# Side-chain substitutions in a nanobody against an ArsR/SmtB family transcription factor

Target, from Hyphomicrobiales: MANETSPTPKQDVDGAVAIFTALADPARLRLLVHMARGEAAVSDLAVATGGRLTTVSARLRVLLSARLVARRRDGRSVLYRLADAHVLMLVSNALDHARETRRP

Starting nanobody: QVQLAETGGGLVQPGGARTLSCAASESLSGFYEMGWYRQAPGKPRELVAEIDLIDGTNYGDSLKGRFTISRDNAANTVNLQMNNLAPEDTALYYCNAKLMRGTRRLSYWGQGTQVTVSS

The two are predicted to dock like this:
């Protein structure tokens, strides 16, 4: 029988790769930074980023699928939020490193 | 426990300039937003300037481009350049830093530094 209750090292690496794949897009990174301030509806994020509702919705689906964001219903609206502080730490660490290596 | 220390306050003549600095006890990369607020006696605390992880900035409505916020990761400080100061800018200026712990958003404040613009 398969050992379904204990993740393997390969499963952990595959999970991490999925997270980095979802982060490999400037527009998705900007959405994550905007959601640091608080929960937001798709319409709020579209206004903040200058994007179309359908495009922002598609980006959020990728982030949701990678569990980088979560959503909840608030009346007739759906609000998106960062999953937790680890998401911000991933983004900030990448930014810190990129800034260090870009200096001539 | 995050600690924030403001410096650079004091007495300044109208039309003058001043730079406030906020030093954090932890790396700036841990905060998704840092900023400056001010409070004059008898008035509510109001936003002066804030800066996020990607250097996105936001300023209070009444400042009309006279103030500039910047981040210095090497010095671990967030700085506020204030130009063309007027008596209405007299206030206690507070540094603020925001972070997440788990899913909770937390906010930390310095003790403030007084800026007084006098005739």
């Amino acid at each position: 029988m398969a050992n379904e209750t204990s993740p393997t090292p390969k499963q952990d690496v595959d999970g991490a790769v999925a997270i980095f794949t979802a982060l490999a897009d400037p527009a998705r990174l900007r959405l994550l930074v905007h959601m640091a301030r608080g929960e937001a509806a798709v319409s709020d994020l579209a206004v903040a980023t200058g994007g179309r509702l359908t495009t922002v919705s598609a980006r959020l689906r990728v982030l949701l699928s990678a569990r980088l964001v979560a959503r909840r219903r608030d009346g007739r609206s759906v609000l998106y939020r960062l999953a937790d502080a680890h998401v911000l730490m991933l983004v900030s660490n990448a930014l810190d490193h990129a800034r260090e290596t870009r200096r001539p | 426990q995050v600690q924030l220390a403001e410096t650079g306050g004091g007495l300044v003549q109208p039309g003058g300039a001043r730079t406030l600095s906020c030093a954090a006890s932890e790396s700036l990369s841990g905060f998704y937003e840092m900023g400056w607020y001010r409070q004059a006696p008898g008035k509510p605390r109001e936003l002066v300037a804030e800066i996020d992880l990607i250097d996105g900035t936001n300023y209070g409505d009444s400042l009309k481009g006279r103030f500039t916020i910047s981040r210095d990761n090497a010095a671990n400080t967030v700085n506020l350049q204030m130009n063309n100061l007027a008596p209405e800018d007299t206030a206690l200026y507070y540094c603020n830093a925001k972070l997440m712990r788990g899913t909770r958003r937390l906010s930390y404040w310095g003790q403030g530094t007084q800026v007084t613009v006098s005739s």

The site is largely helical, with hydrophobic target residues such as Val33, Ala36 and Leu88 alongside Arg30, Arg37 and Arg99. Initially, the nanobody's CDR1 and CDR2 flank target Arg37, while CDR3 reaches target Leu82, Asp84 and Ala85. Numbering is sequential along each chain, not by an antibody scheme.

All structures and binding changes described here are computational predictions, not observations. Each variant is compared with the baseline, the best design up to that point, and substitutions always refer to the nanobody.

## Ser29Asp + Glu33Gly + Asp55Gln

This variant is expected to be a weaker binder and yields no reliable pose. Glycine cannot make the salt bridge from CDR1 Glu33 to target Arg37, and the new aspartate lies near target Asp96. Either could contribute.

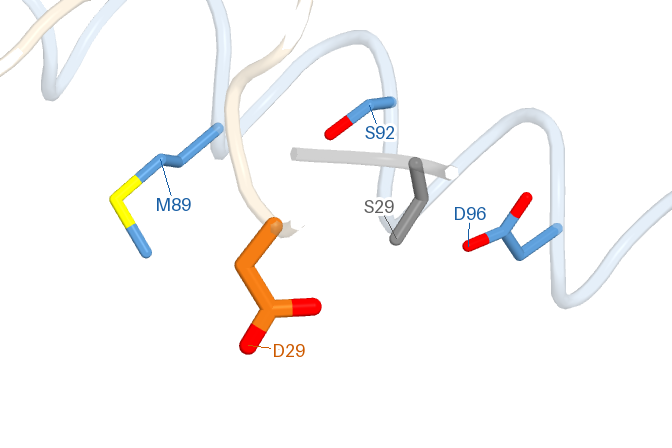
Ser29Asp overlaid on the baseline pose near target Ser92 and Asp96, with the old side chain gray, the new orange and target residues blue. In every panel, a dashed line is a polar contact in that particular model; a bond that most other predictions lack is treated as absent in the text.

## Asp55Arg + Met100Phe

A much weaker binder is expected, with no dependable placement. CDR3 Met100 lies against target Leu82, Asp84, Ala85 and Leu88, where a rigid ring may fit poorly. The new CDR2 arginine may also repel target Arg99.

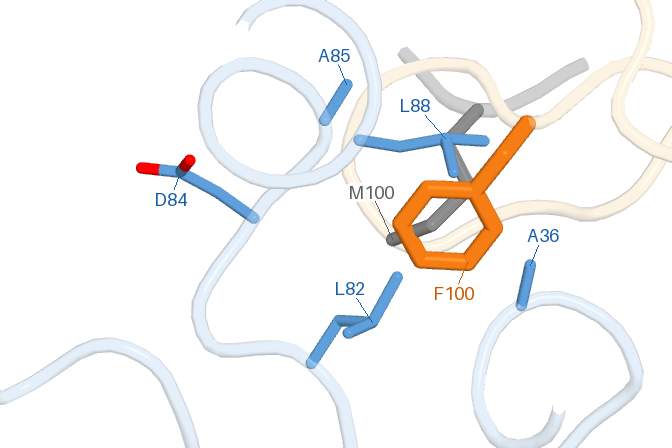
Met100Phe among target Leu82, Asp84, Ala85 and Leu88.

## Leu53Phe + Thr103Ile

Predicted binding is about unchanged, so the baseline stays. In CDR2, Phe53 trades target Leu88 for Val33, Ala36, Val91 and Leu95, while neighboring Ile54 loses target Leu95. In CDR3, Ile103 adds target Arg81. The broader packing brings no net benefit.

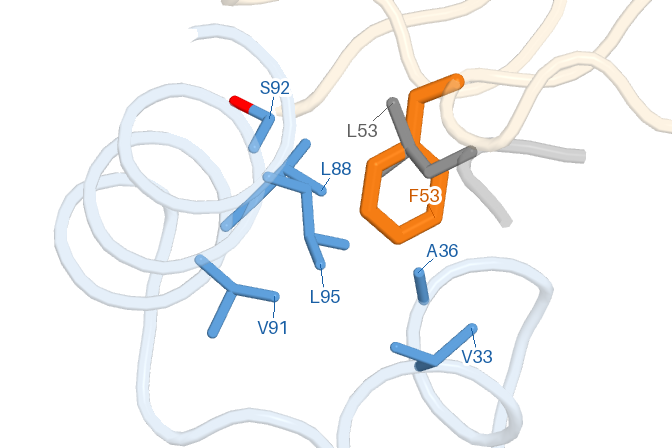
Leu53Phe near target Val33, Leu88, Val91 and Leu95.

## Tyr32Phe + Lys98Arg

This pair is expected to give a stronger binder and becomes the baseline. CDR1 Phe32 retains tyrosine's contacts with target Ala36, Arg37 and Leu88, and CDR3 Arg105 gains packing on target Ala36. Shedding a hydroxyl may suit this largely nonpolar patch. Arg98 approaches the like-charged target Arg37, which offers no obvious advantage.

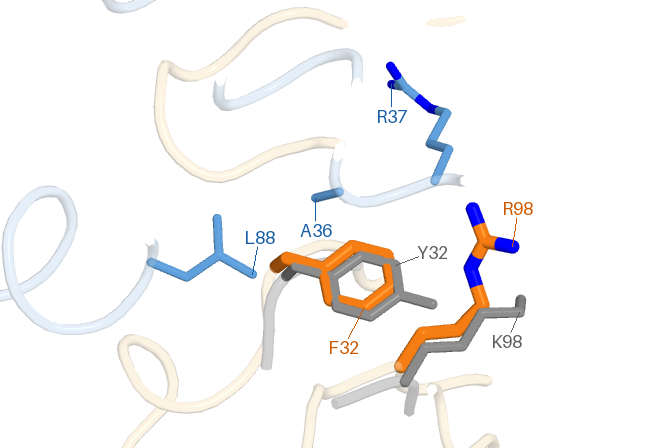
Tyr32Phe and Lys98Arg with target Ala36, Arg37 and Leu88.

## Ser29Gln + Phe32Asp + Arg98Tyr

The variant is expected to be a far weaker binder, and its pose is uncertain. Aspartate puts a charge where the Phe32 ring covered target Ala36 and Leu88. Replacing Ser29 may also disturb its hydrogen bonds to target Ser92 and Asp96.

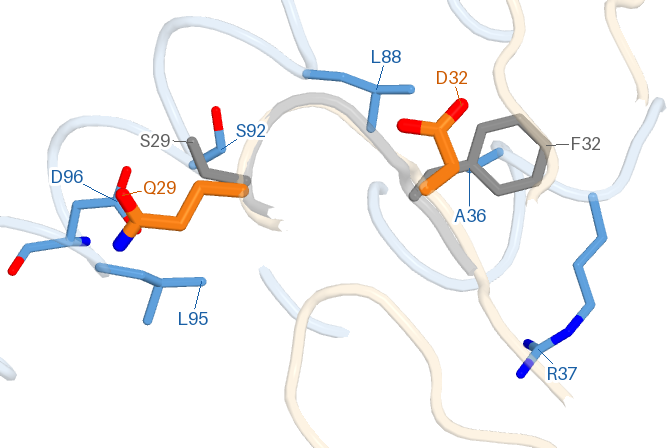
Phe32Asp and Ser29Gln overlaid on the baseline pose near target Ala36, Leu88 and Asp96.

## Gly30Lys + Glu33Leu

A stronger binder is expected, and both substitutions are kept. Leu33 packs against target Arg37 in place of a salt bridge, plausibly using the arginine's nonpolar stem. Nanobody position 30 makes no stable contact before or after. Contacts with target Ser92 and the Asp55 salt bridge to target Arg99 are lost, so the gain is only partly explained.

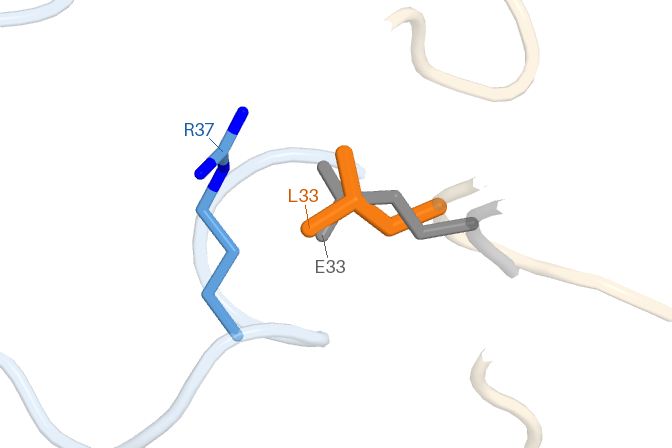
Glu33Leu beside target Arg37.

## Phe32Leu + Arg101Ile

This combination is expected to be a much weaker binder, without a credible pose. CDR3 Arg101 only grazes target Ala85, so the likelier cause is that leucine cannot reproduce the ring's flat packing on target Ala36 and Leu88.

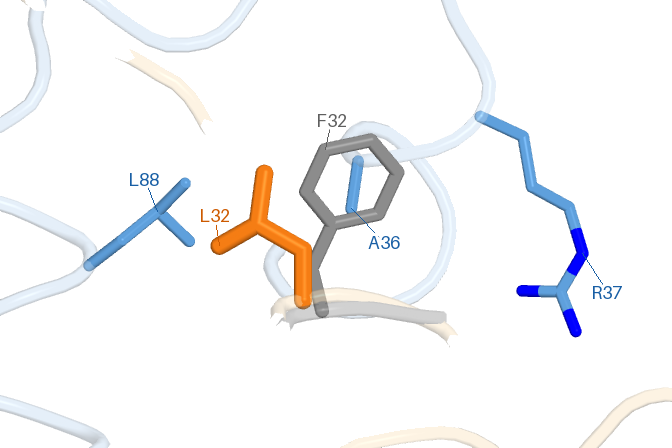
Phe32Leu near target Ala36, Arg37 and Leu88.

## Ile54Leu + Arg104Ser

The result is expected to be a stronger binder and replaces the baseline. Ile54 touches target Arg30 and Val33; leucine, branching farther from the backbone, also reaches target Leu29 and Leu95. Nearby Asp52 gains a salt bridge to target Arg30. CDR3 position 104 has no persistent contact either way, so the improved CDR2 fit is the more plausible explanation.

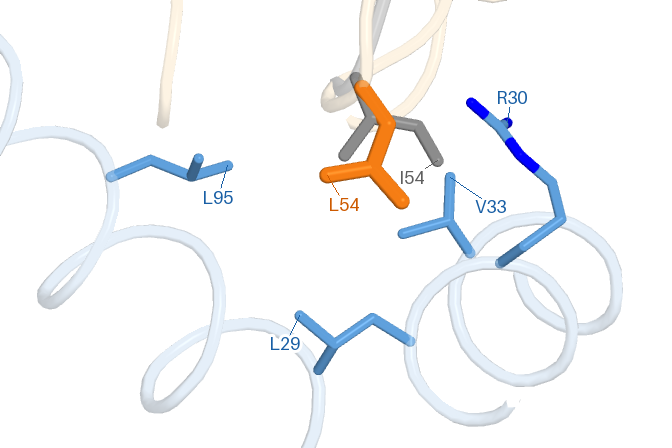
Ile54Leu among target Leu29, Arg30, Val33 and Leu95.

## Ser29His + Leu33Asp

Here a weaker binder is expected. His29 rests on target Ser92 and Asp96 but loses serine's hydrogen bond to the latter. Asp33 forms a salt bridge with target Arg37, while Asp52 loses its bridge to target Arg30. The new ion pair apparently does not repay these losses and that of leucine's packing.

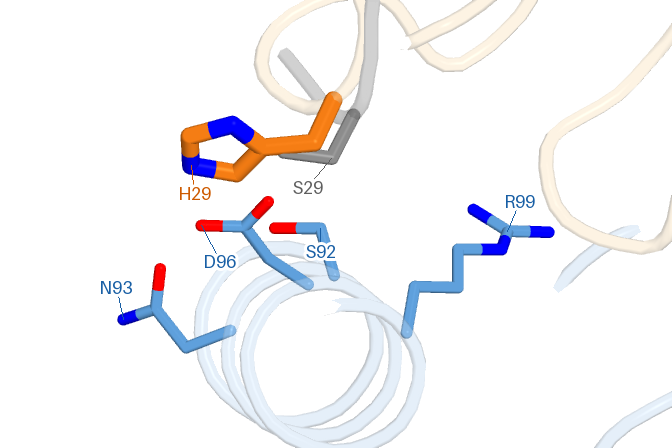
Ser29His near target Ser92, Asn93 and Asp96.

## Asp52Glu + Gly56Lys

These CDR2 substitutions are expected to make a weaker binder. The longer Glu52 pairs with target Arg37, abandoning target Arg30 and Val33, while Lys56 hydrogen-bonds to the backbone of target Ala48. Aspartate's shorter reach may suit the site better, though losing a flexible glycine could also matter.

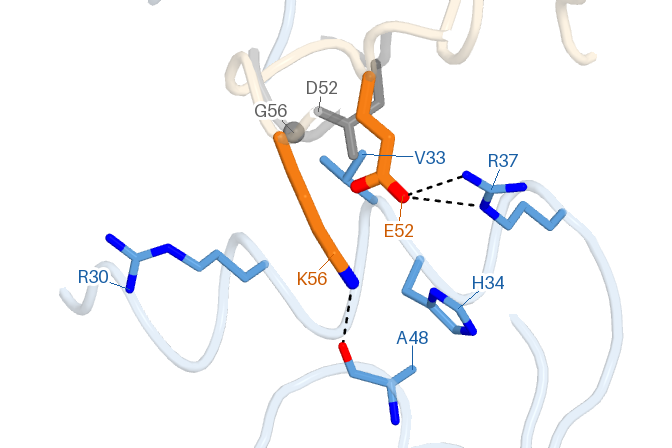
Asp52Glu and Gly56Lys with target Arg30, Val33, Arg37 and Ala48.

## Leu33Ser + Leu54Trp

A far weaker binder is expected, and no convincing pose emerges. Serine offers little surface to target Arg37, and tryptophan is probably too bulky for the space between target Leu29, Arg30, Val33 and Leu95.

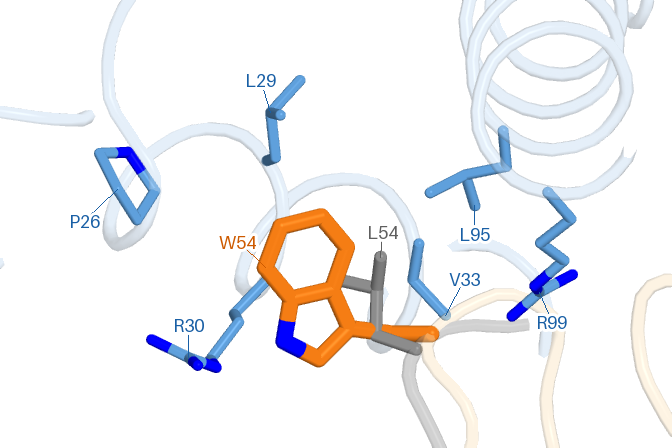
Leu54Trp among target Leu29, Arg30, Val33 and Leu95.

## Phe32Tyr + Leu54Ile

Restoring these starting residues is expected to give a weaker binder. Tyr32 loses target Arg37, Ile54 loses target Leu29 and Leu95, and the bridge from Asp52 to target Arg30 disappears. This supports the earlier gains without separating the two positions.

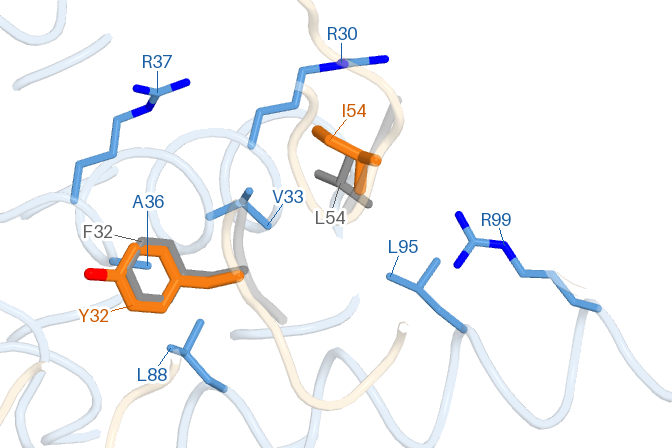
Leu54Ile and Phe32Tyr near target Val33, Ala36, Leu88 and Leu95.

## Ser29Pro + Arg105Tyr

The variant is expected to be about as strong a binder as the baseline, which is retained. Arg105 hydrogen-bonds to the backbone of target Met35 and Ala36; tyrosine bonds to that of Met35 and Leu82, perhaps compensating. Pro29 swaps the hydrogen bond to target Asp96 for a backbone bond to target Ser92. Elsewhere, gains and losses appear to balance.

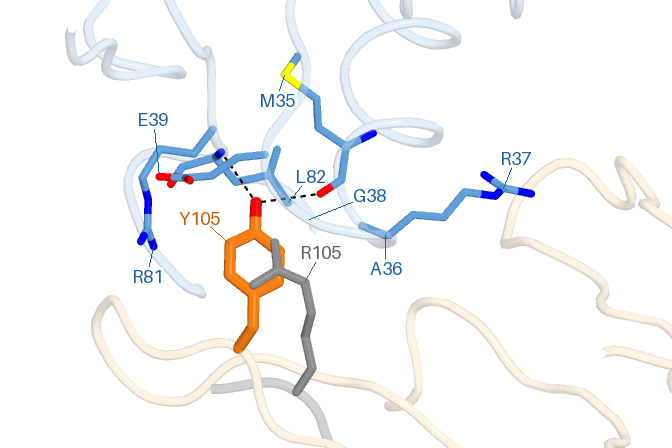
Arg105Tyr near target Met35, Ala36, Arg81 and Leu82.

## Gly102Ser + Arg105Leu

This CDR3 pair is expected to be a much weaker binder. Ser102 loses glycine's backbone hydrogen bond to target Ala85. Leu105, lacking a side-chain donor, cannot bond to the target backbone and only brushes target Ala36. Two likely anchors of the loop vanish together.

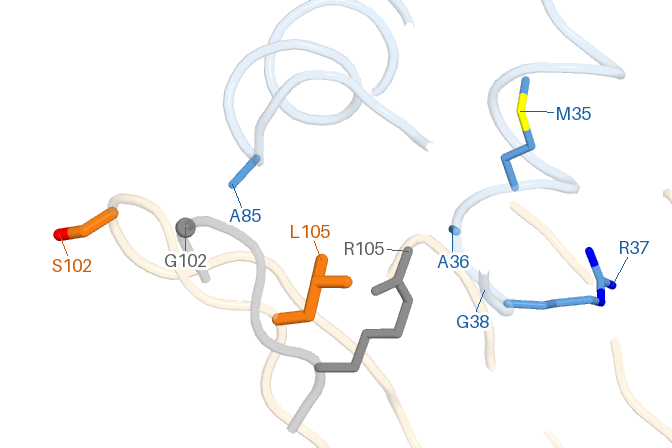
Arg105Leu and Gly102Ser with target Met35, Ala36 and Ala85.

## Arg101Glu + Thr103Lys + Leu106Tyr

A stronger binder is expected, and all three CDR3 substitutions join the baseline. The contacts do not explain why: Glu101 still skims target Ala85, Lys103 packs on target Asp84 as threonine did, and position 106 remains without a stable partner. Attraction between the lysine and aspartate is possible, but no salt bridge appears.

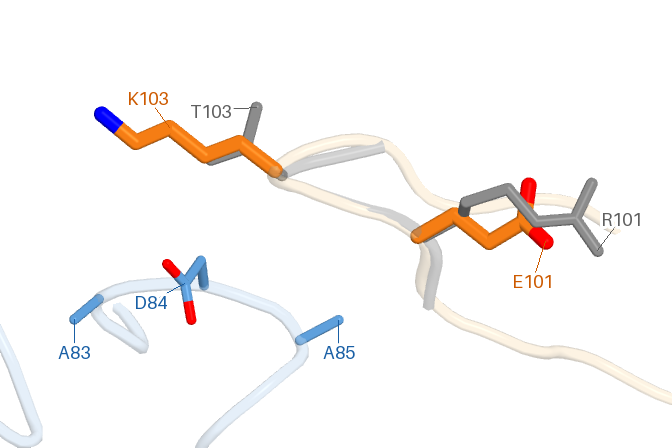
Thr103Lys and Arg101Glu beside target Ala83, Asp84 and Ala85.

## Leu33Gln + Asp52Phe

The variant is expected to be a far weaker binder and cannot be placed reliably. Phenylalanine removes the charge that pairs with target Arg30 and may crowd target Val33. Glutamine also replaces leucine's nonpolar contact with target Arg37.

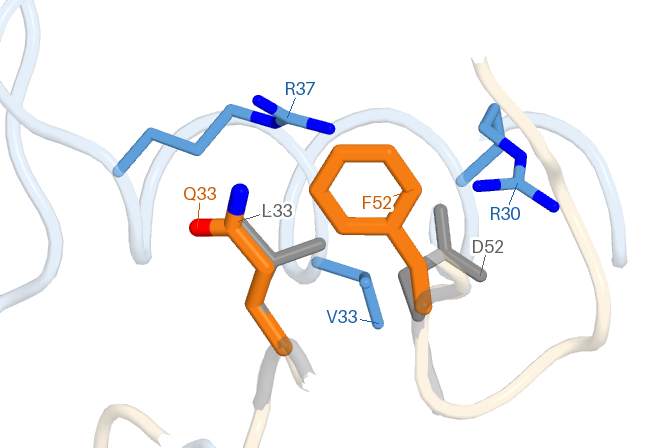
Asp52Phe and Leu33Gln overlaid on the baseline pose near target Arg30, Val33 and Arg37.

## Phe32Tyr + Leu53Phe

Together these are expected to yield a weaker binder. Tyr32 gains a hydrogen bond to the backbone of target Ala36 but stops packing on target Arg37. Phe53 adds target Leu88, Val91 and Leu95 but loses the backbone hydrogen bond to target Arg99. Again, wider packing does not ensure improvement.

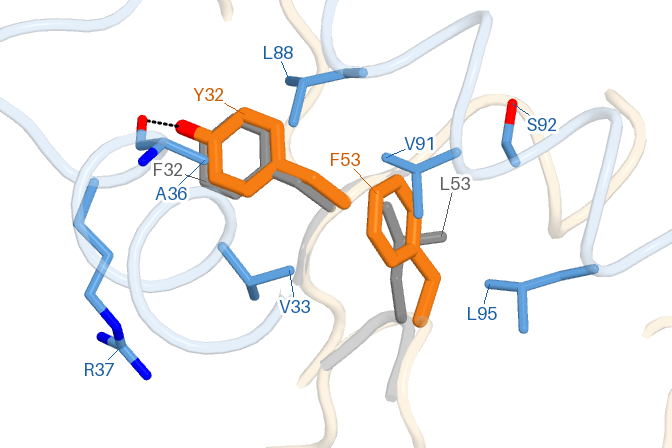
Leu53Phe and Phe32Tyr near target Ala36, Arg37, Leu88 and Leu95.

## Leu54Ile + Arg105His

A much weaker binder is expected. Isoleucine again misses target Leu29 and Leu95, and Asp52 loses target Arg30. His105 keeps the hydrogen bond to target Ala36 but loses that to Met35 along with arginine's packing, perhaps because it is too short.

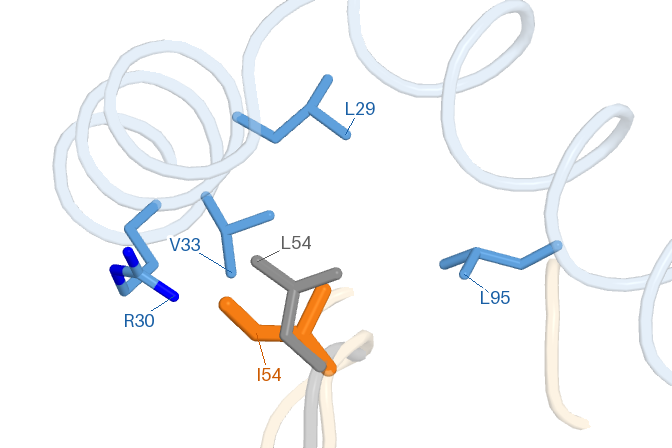
Leu54Ile near target Leu29, Arg30, Val33 and Leu95.

## Phe32Tyr + Gly102Arg

This variant is expected to be a weaker binder. Arg102 preserves the backbone hydrogen bond to target Ala85, so that bond does not require glycine. Tyr32 again loses target Arg37, and Arg105 loses packing on target Ala36. The recurring pattern suggests a cost from the hydroxyl, although it is never tested alone.

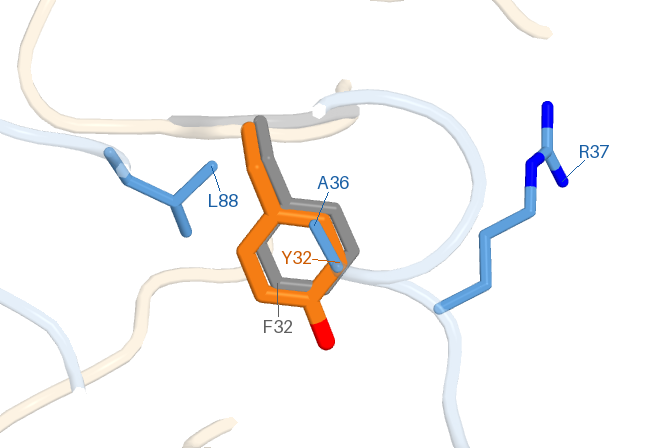
Phe32Tyr beside target Ala36, Arg37 and Leu88.

## The resulting design and what the target favors

Best design: QVQLAETGGGLVQPGGARTLSCAASESLSKFFLMGWYRQAPGKPRELVAEIDLLDGTNYGDSLKGRFTISRDNAANTVNLQMNNLAPEDTALYYCNARLMEGKSRYSYWGQGTQVTVSS

It carries Gly30Lys + Tyr32Phe + Glu33Leu + Ile54Leu + Lys98Arg + Arg101Glu + Thr103Lys + Arg104Ser + Leu106Tyr. It is expected to be a much stronger binder than the starting nanobody, and its interface is modelled with confidence.

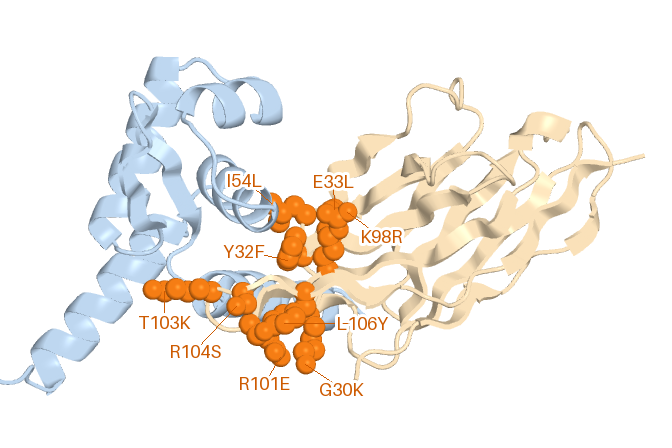
The final complex, with the target pale blue, the nanobody pale orange and side chains differing from the start as orange spheres.

Because substitutions come in groups, preferences at single positions are inferences. The predictions favor well-fitted nonpolar side chains: Phe32 over target Ala36 and Leu88, Leu33 against target Arg37, Leu54 between target Leu29, Val33 and Leu95, and Met100 beside target Leu82 and Leu88. Enlarging Leu53 brings no evident benefit.

Acidic CDR2 residues complement the surrounding arginines, with Glu50, Asp52 and Asp55 pairing with target Arg37, Arg30 and Arg99, respectively. CDR3 is best served by a backbone hydrogen bond from Gly102 to target Ala85 and a long donor at position 105, arginine or possibly tyrosine, that reaches the backbone of target Met35.

The predictions disfavor replacing Phe32, placing small or polar residues at nanobody position 33, and using isoleucine or tryptophan at 54. They also argue against enlarging Asp52 or shortening the side chain at 105.